The target is a DUF5615 domain-containing protein from Leptospira.

Target sequence: MLLYDANLSPNLVEHLSDIFPNSKHVFSLGIQSSDELIWEKAYEKKLIIVTKDNDFNKILEKKGFPPKIIQIKRGNCSTSSVVTLLKENCETIIAFTKNPEAGILFLV

Starting antibody Fv, with heavy (HC) and light (LC) chains each numbered sequentially: VH: EVTLKESGPALVKPTQTLTLTCTFSGFSASSRGFNVGWIRQPPGKALEWLANINYNDRKRYNPSLKNRLTISKDTSKNQVVLTMTNMDPVDTATYYCARYAGTAFDVWGQGTMVTVSS VL: DIQMTQSPSSLSASVGDRVTITCLASEDIDDFLAWYQQKPGKAPKLLIYAADELESGVPSRFSGSGSGTDYTLTISSLQPEDFATYYCQQSYSRPYTFGGGTKVEIK

Co-folded model of the target and the binder:
Amino acid sequence: MLLYDANLSPNLVEHLSDIFPNSKHVFSLGIQSSDELIWEKAYEKKLIIVTKDNDFNKILEKKGFPPKIIQIKRGNCSTSSVVTLLKENCETIIAFTKNPEAGILFLV
Amino acid sequence: EVTLKESGPALVKPTQTLTLTCTFSGFSASSRGFNVGWIRQPPGKALEWLANINYNDRKRYNPSLKNRLTISKDTSKNQVVLTMTNMDPVDTATYYCARYAGTAFDVWGQGTMVTVSS
Amino acid sequence: DIQMTQSPSSLSASVGDRVTITCLASEDIDDFLAWYQQKPGKAPKLLIYAADELESGVPSRFSGSGSGTDYTLTISSLQPEDFATYYCQQSYSRPYTFGGGTKVEIK
């Protein structure tokens, strides 16, 4: 369901597997070196990109969605804090995945 | 307001099966974030995690007790049920149900004291 | 299983004192650490989650710190209502495990 970018821990896959099953990390797919490869793989596998940085926003403006982007706007934070943030916003995230008019969601 | 309340027998004889019910309100068992667990505390001792159940009926058990525990939910009644078989005096404890939110148990029931004695 | 070791097991302090409670995990738990307060005859109450995040409605005199295996709960100015037992808990891996508790008594 989700594709976690390299600036997020691979441990998110396991810790969020109950809420966001079938999620991947870019490291497990071997695509961590290129935002373009991550974009293309997310499109191919119908995954939503989750990231801390804004580099995918430029790709979104140029190419449009899908894939959609979730951008975490909370500064430096632990993996535990990211898990908590995503779980707290799980209903918002699910609604976002179904919204045909929205390509990016900011979480703060 | 989010609340949870435990109910069940106060006294159980050794070898009997304990059934505890957690009745909750203020959140939905159909919500993807739904996760409720059971924790027990023997008198004067530390807390021990027993089991959790999520919205999709995924069940997680303490491995030391997994052969004795069954957790289930009834979404229409807003209830989570814990069953523990072959009760022993060492299982005497206060049993809590609690909502697991994020990475912690953020709301707890008041607890129910269960004494195992012949 | 990850063992959580709390110290001290008990302490006495005066109103206004700064109190620190330590929790050691047997392995790195990556800030998957919560602190709970429990008053006699009552259920635990969540104070801190994710090692340093203050739960809503908890007074700002409570704070959490630490990383890896070493974590600390601090009460910056102890109040009479802070008489309780405090527990840490890891949620990094199942089974979730709790520390043995620290009883705080106010003189």
């Amino acid at each position: 369901m989700l594709l976690y970018d390299a600036n997020l821990s691979p441990n998110l896959v396991e810790h969020l597997s109950d809420i966001f099953p079938n999620s991947k990390h870019v490291f497990s797919l071997g695509i961590q070196s290129s935002d373009e490869l991550i974009w293309e793989k997310a499109y191919e596998k119908k995954l939503i990109i989750v990231t801390k940085d804004n580099d995918f926003n430029k790709i979104l403006e140029k190419k449009g969605f899908p894939p959609k982007i979730i951008q975490i706007k909370r500064g430096n934070c632990s993996t535990s804090s990211v898990v908590t943030l995503l779980k707290e916003n799980c209903e918002t995230i699910i609604a976002f995945t179904k919204n045909p008019e929205a390509g990016i969601l900011f979480l703060v | 307001e989010v609340t949870l309340k435990e109910s069940g027998p106060a006294l159980v004889k050794p070898t009997q099966t304990l059934t505890l019910t957690c009745t909750f309100s203020g959140f939905s068992a159909s919500s993807r974030g739904f996760n409720v667990g059971w924790i027990r505390q023997p008198p004067g001792k530390a807390l021990e995690w027993l089991a959790n159940i999520n919205y999709n009926d995924r069940k997680r058990y303490n491995p030391s007790l997994k052969n004795r525990l069954t957790i289930s939910k009834d979404t229409s009644k807003n209830q989570v049920v814990l069953t523990m078989t072959n009760m022993d005096p060492v299982d005497t404890a206060t049993y809590y149900c609690a909502r697991y939110a994020g990475t912690a148990f953020d709301v707890w029931g008041q607890g129910t004291m269960v004494t195992v004695s012949s | 299983d990850i063992q959580m070791t709390q110290s001290p097991s008990s302490l006495s302090a005066s109103v206004g004192d700064r109190v620190t409670i330590t929790c050691l995990a047997s392995e790195d738990i990556d800030d998957f650490l919560a602190w709970y307060q429990q008053k006699p005859g009552k259920a635990p109450k969540l104070l801190i989650y994710a090692a340093d995040e203050l739960e809503s409605g908890v007074p700002s005199r409570f704070s959490g710190s630490g990383s890896g295996t070493d974590y600390t709960l601090t009460i910056s100015s102890l109040q009479p209502e802070d008489f309780a037992t405090y527990y840490c808990q890891q949620s990094y891996s199942r089974p979730y495990t709790f520390g043995g508790g620290t009883k705080v008594e106010i003189k």

All structures and binding outcomes described here are computed predictions, with no experimental measurements behind them.

With HC R60H/Y100F, the binder likely ranks below the starting design. The changes replace a long cationic side chain in CDR-H2 with an imidazole and remove a hydroxyl from CDR-H3. Neither design can be placed reliably on the target, so contacts cannot explain the result.

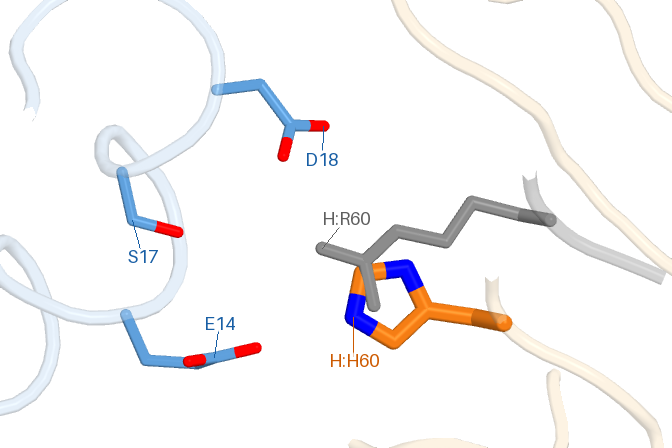
HC R60H is shown with target Glu14, Ser17 and Asp18, with the old side chain in gray, the new one in orange and target residues in blue. Throughout, dashed lines are the polar contacts of just the one model drawn; the description keeps to bonds found in a majority of the models.

When HC T103Y is modeled on the starting design, the complex is destabilized. A small, branched CDR-H3 residue becomes a bulky aromatic one, but the binding geometry is uncertain before and after, leaving the cause unknown.

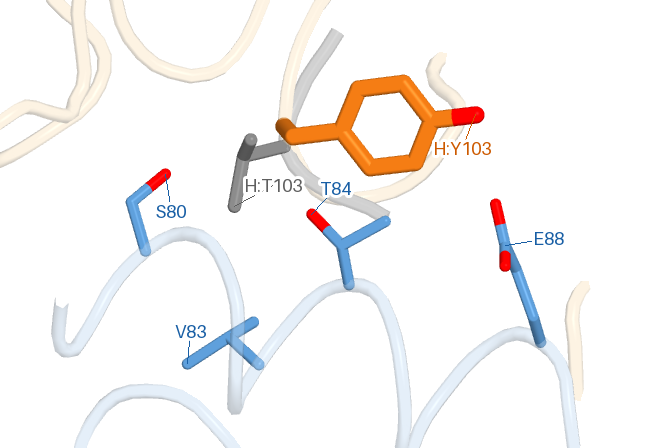
HC T103Y is shown with target Ser80, Val83, Thr84 and Glu88.

With LC D31F/A50V, the binder is expected to bind less tightly than the starting design, which remains the current lead. The added hydrophobic bulk in CDR-L1 and CDR-L2 yields no well-defined binding mode, and the effects of the two changes cannot be separated.

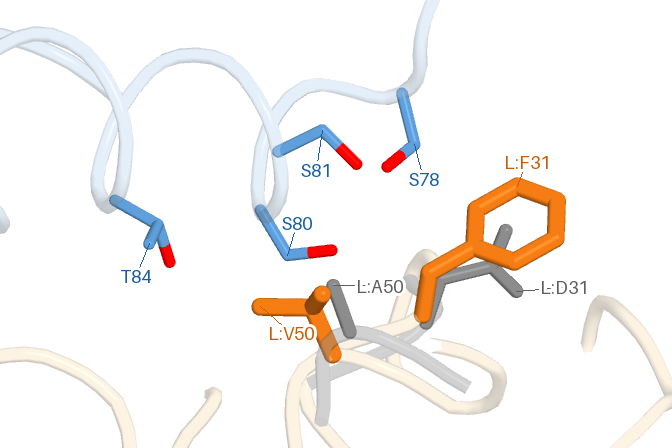
LC D31F/A50V is shown with target Ser78, Ser80, Ser81 and Thr84.

With HC G33L, the binder likely ranks far above the current lead. The antibody now adopts a defined position, with the new CDR-H1 leucine resting against target Ile19, Lys87 and Cys90. Glycine has no side chain to offer this patch, whereas leucine plausibly anchors the loop by covering nonpolar surface, which can include the aliphatic stem of a lysine. This variant becomes the current lead.

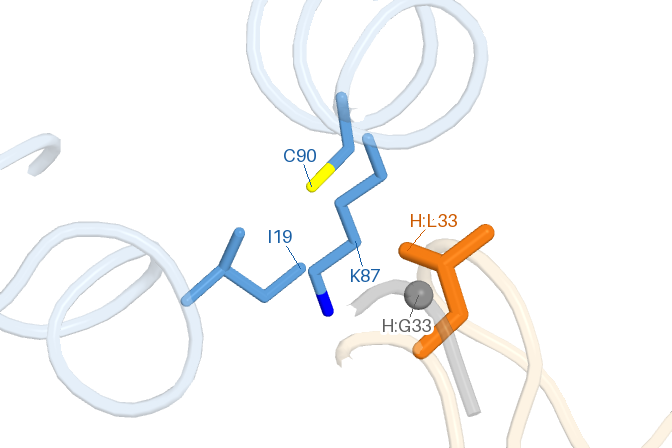
HC G33L is shown with target Ile19, Lys87 and Cys90.

Modeling LC D30Y strongly destabilizes the complex. In the current lead, this CDR-L1 aspartate hydrogen-bonds to target Thr79; with tyrosine, the antibody no longer has a dependable placement. The site appears to suit a compact hydrogen-bond acceptor better than a large ring, and the aspartate is kept.

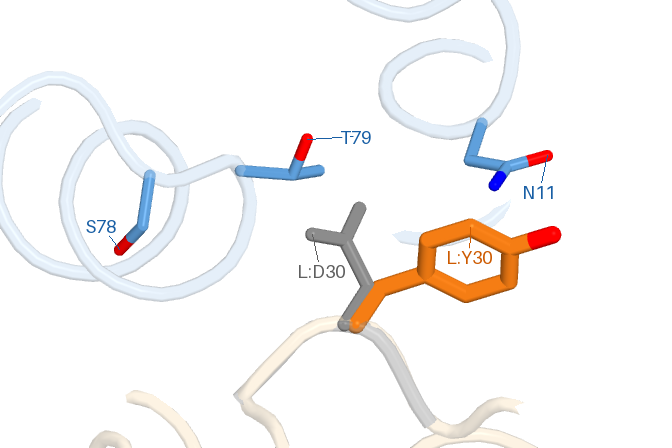
LC D30Y is shown with target Asn11, Ser78 and Thr79.

With HC G102L/LC D31G, the binder is expected to bind more tightly. HC Leu102 in CDR-H3 preserves the glycine's backbone hydrogen bond to target Lys87 and adds packing against target Lys87 and Glu88. LC Gly31 gives up the aspartate's contact with target Ser78 but still bonds through its backbone to target Ser80. Next door, LC Asp30 gains a hydrogen bond to the backbone of target Thr79.

These gains seem to outweigh the loss of packing between HC Thr103 and target Val83 and between LC Tyr49 and target Thr84. Neither change can be credited alone, and both are carried forward.

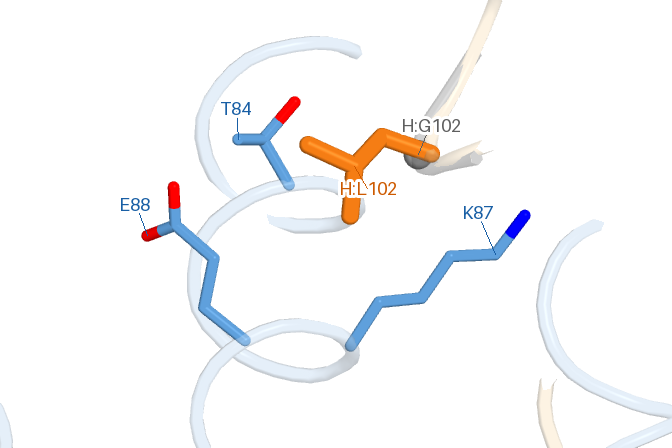
HC G102L is shown with target Thr84, Lys87 and Glu88.

The HC R60N/LC F32H variant likely ranks far below the current lead. Before the changes, HC Arg60 forms a salt bridge with target Glu14, and LC Phe32 nestles among target His15, Thr79, Ser80 and Val83. Afterward, the binding mode is unresolved. Asparagine lacks arginine's charge and reach, and histidine is smaller and more polar than phenylalanine, so either change or both could be responsible.

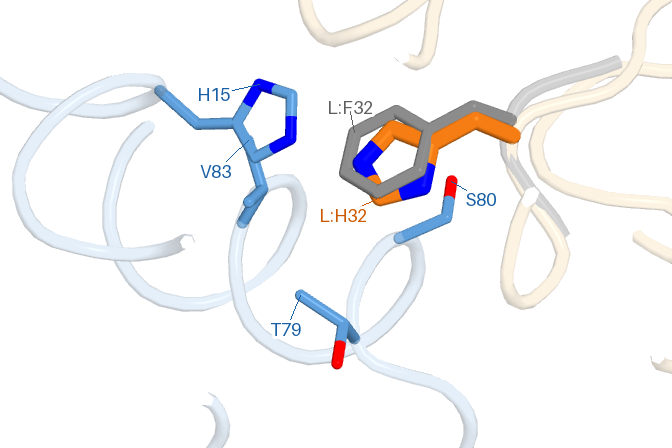
LC F32H is shown with target His15, Thr79, Ser80 and Val83.

When HC A101G is modeled, the complex is stabilized. The CDR-H3 alanine makes no persistent target contact, and the glycine only grazes target Lys87, but nearby HC Thr103 recovers its packing against target Val83. The benefit may therefore be indirect: removing a methyl group and freeing the backbone could let the loop settle more closely. The change joins the current lead.

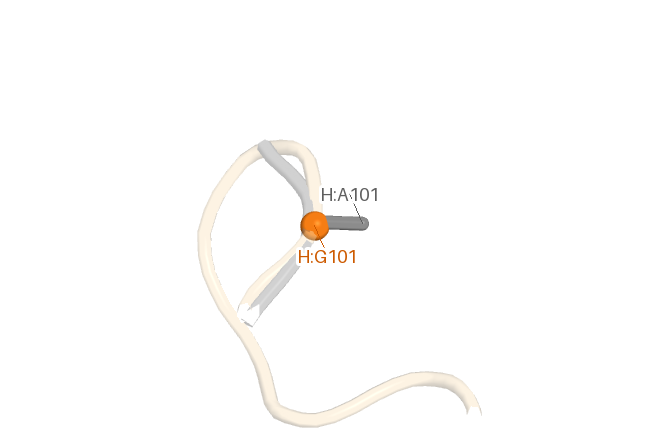
HC A101G is shown, with no target residue near enough to draw.

With HC G101Q, binding is expected to weaken. Glutamine finds no lasting partner on the target, and the glycine's marginal contact with target Lys87 disappears. HC Leu33 also loses its packing against that lysine, although HC Arg32 gains contact with target Ile19. Since both alanine and glutamine fare worse than glycine, this position probably benefits from minimal bulk or backbone freedom.

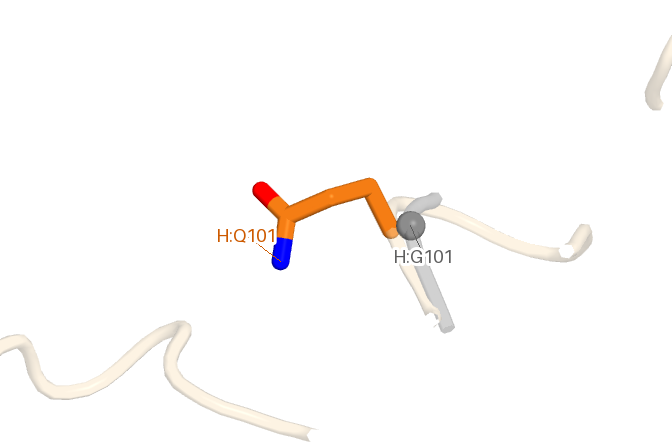
HC G101Q is shown, with no target residue close enough to appear.

With HC Y55K/LC D30L, the binder likely ranks below the current lead. HC Tyr55 in CDR-H2 hydrogen-bonds to the backbone of target Asp18, whereas lysine makes no consistent contact despite its complementary charge. LC Leu30 retains the backbone-to-backbone bond with target Ser80 but loses the aspartate's hydrogen bonding and packing with target Thr79.

Elsewhere, HC Arg32 trades its bond to the backbone of target Ile19 for a salt bridge with target Glu91, while HC Leu33 and HC Leu102 gain packing against target Cys90 and Thr84, respectively. These additions apparently fail to offset the lost polar contacts, though the share of each change is unknown.

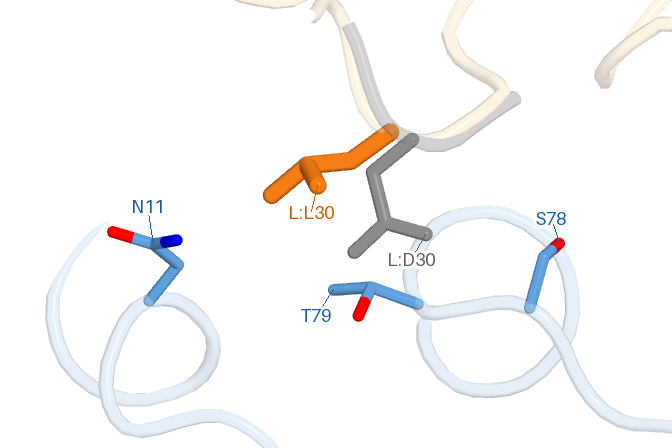
LC D30L is shown with target Asn11, Ser78 and Thr79.

With HC R32W, the modeled complex is destabilized. The CDR-H1 arginine hydrogen-bonds to the backbone of target Ile19 and lies against target Cys90. Tryptophan contacts target Ile94 instead, and HC Leu33 picks up the contact with Cys90. The new nonpolar packing seems a poor exchange for a flexible donor able to reach the target backbone, and the arginine stays.

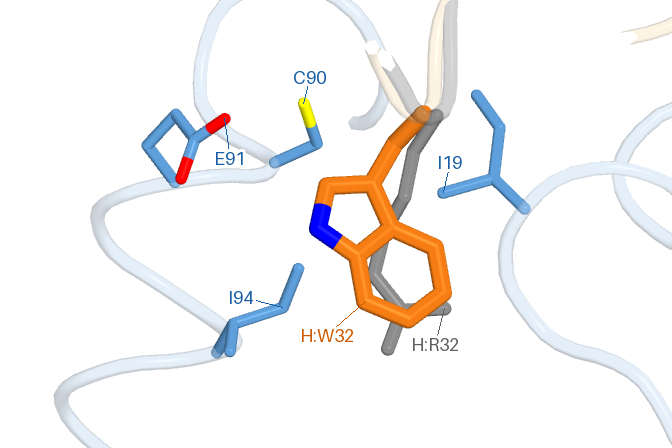
HC R32W is shown with target Ile19, Cys90, Glu91 and Ile94.

With HC Y100W, the binder is expected to bind about as tightly as the current lead. Both aromatic residues merely brush target Lys87, which suggests that the larger ring finds little extra surface to cover. The tyrosine is retained.

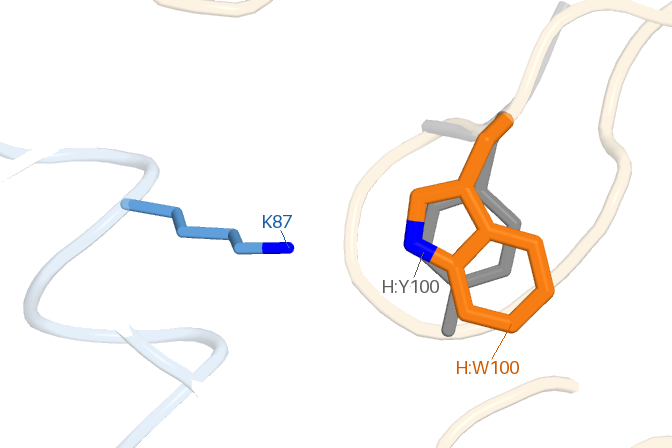
HC Y100W is shown with target Lys87.

The HC L102H variant likely ranks below the current lead. Histidine keeps the backbone hydrogen bond to target Lys87 and the packing against target Lys87 and Glu88, and it also reaches target Thr84. The contacts alone do not explain the decline, though partly burying a polar ring without a new hydrogen bond may be costly.

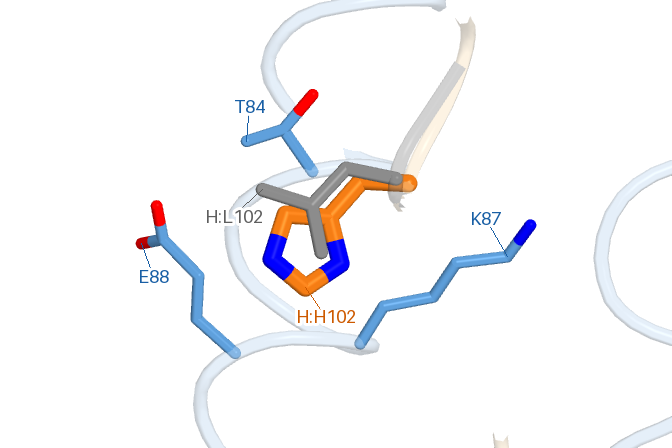
HC L102H is shown with target Thr84, Lys87 and Glu88.

When LC Y92D is modeled, the stability of the complex is essentially unaffected. This CDR-L3 position keeps its backbone hydrogen bond to target His15 and swaps the tyrosine's bond to target Asn11 for a side-chain bond to His15. HC Arg32 and HC Leu33 also gain packing against target Ile19 and Cys90, respectively. Gains and losses appear to balance, and the change is not adopted.

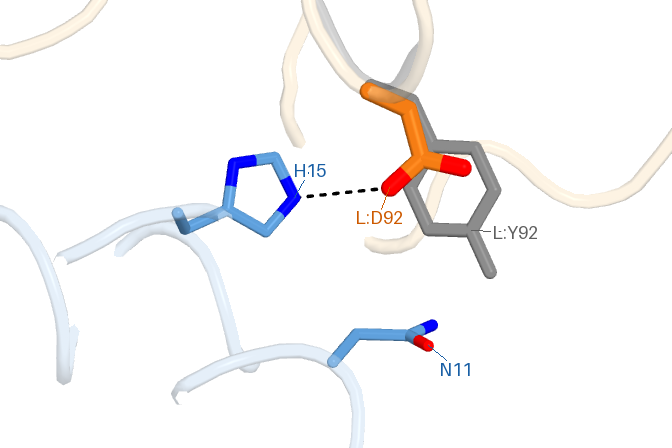
LC Y92D is shown with target Asn11 and His15.

With LC F32S, the binder is expected to bind far less tightly. Serine removes the ring that lies against target His15, Thr79, Ser80 and Val83, and no reliable binding geometry remains. This isolated change points to LC Phe32 as an anchor, probably because it fills the space between target segments that are distant in sequence.

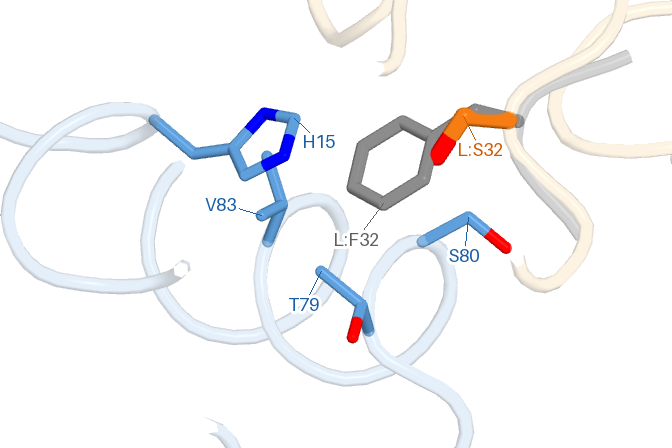
LC F32S is shown with target His15, Thr79, Ser80 and Val83.

The best design overall carries HC G33L/A101G/G102L and LC D31G. It is predicted to bind far better than the starting design, through a confidently modeled interface.

Final sequence: VH: EVTLKESGPALVKPTQTLTLTCTFSGFSASSRLFNVGWIRQPPGKALEWLANINYNDRKRYNPSLKNRLTISKDTSKNQVVLTMTNMDPVDTATYYCARYGLTAFDVWGQGTMVTVSS VL: DIQMTQSPSSLSASVGDRVTITCLASEDIDGFLAWYQQKPGKAPKLLIYAADELESGVPSRFSGSGSGTDYTLTISSLQPEDFATYYCQQSYSRPYTFGGGTKVEIK

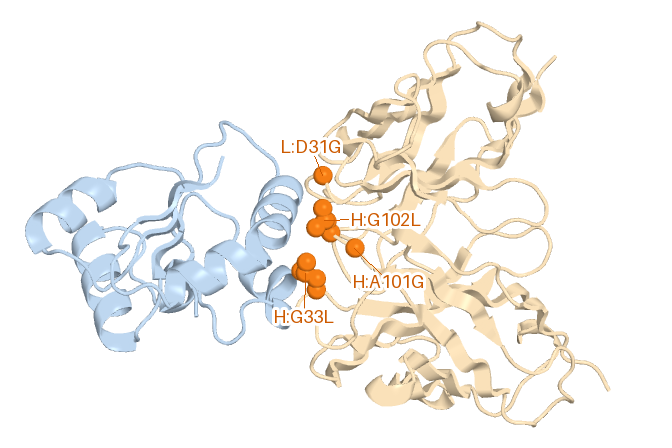
The whole final complex is shown with the target in pale blue, the binder in pale orange and side chains that differ from the start as orange spheres.

Against this largely helical site, the predictions favor nonpolar anchors supported by well-placed polar groups. The clearest anchors are HC Leu33, against target Ile19 and Lys87, and LC Phe32, against target His15, Thr79, Ser80 and Val83. In CDR-H3, they favor glycine at HC 101 and leucine over histidine at HC 102, with HC Thr103 meeting target Val83.

At target Thr79 and Ser80, the preferred arrangement uses the carboxylate of LC Asp30, backbone bonds from LC Asp30 and Gly31, and packing from LC Ala50. The acidic target residues meet cationic partners: Glu14 pairs with HC Arg60 and LC Arg94, and Asp18 with HC Arg58 and Arg60. HC Asn54 and Tyr55 add hydrogen bonds to target Asp18, although no variant isolates the individual contributions around this acidic patch. HC Arg32 supplies a donor to the backbone of target Ile19.

Tryptophan at HC 100 and aspartate at LC 92 are tolerated without clear gain. The predictions disfavor a small polar residue at LC 32, a bulky aromatic at LC 30 or HC 32, added bulk at HC 101, and trading established hydrogen bonds for extra packing.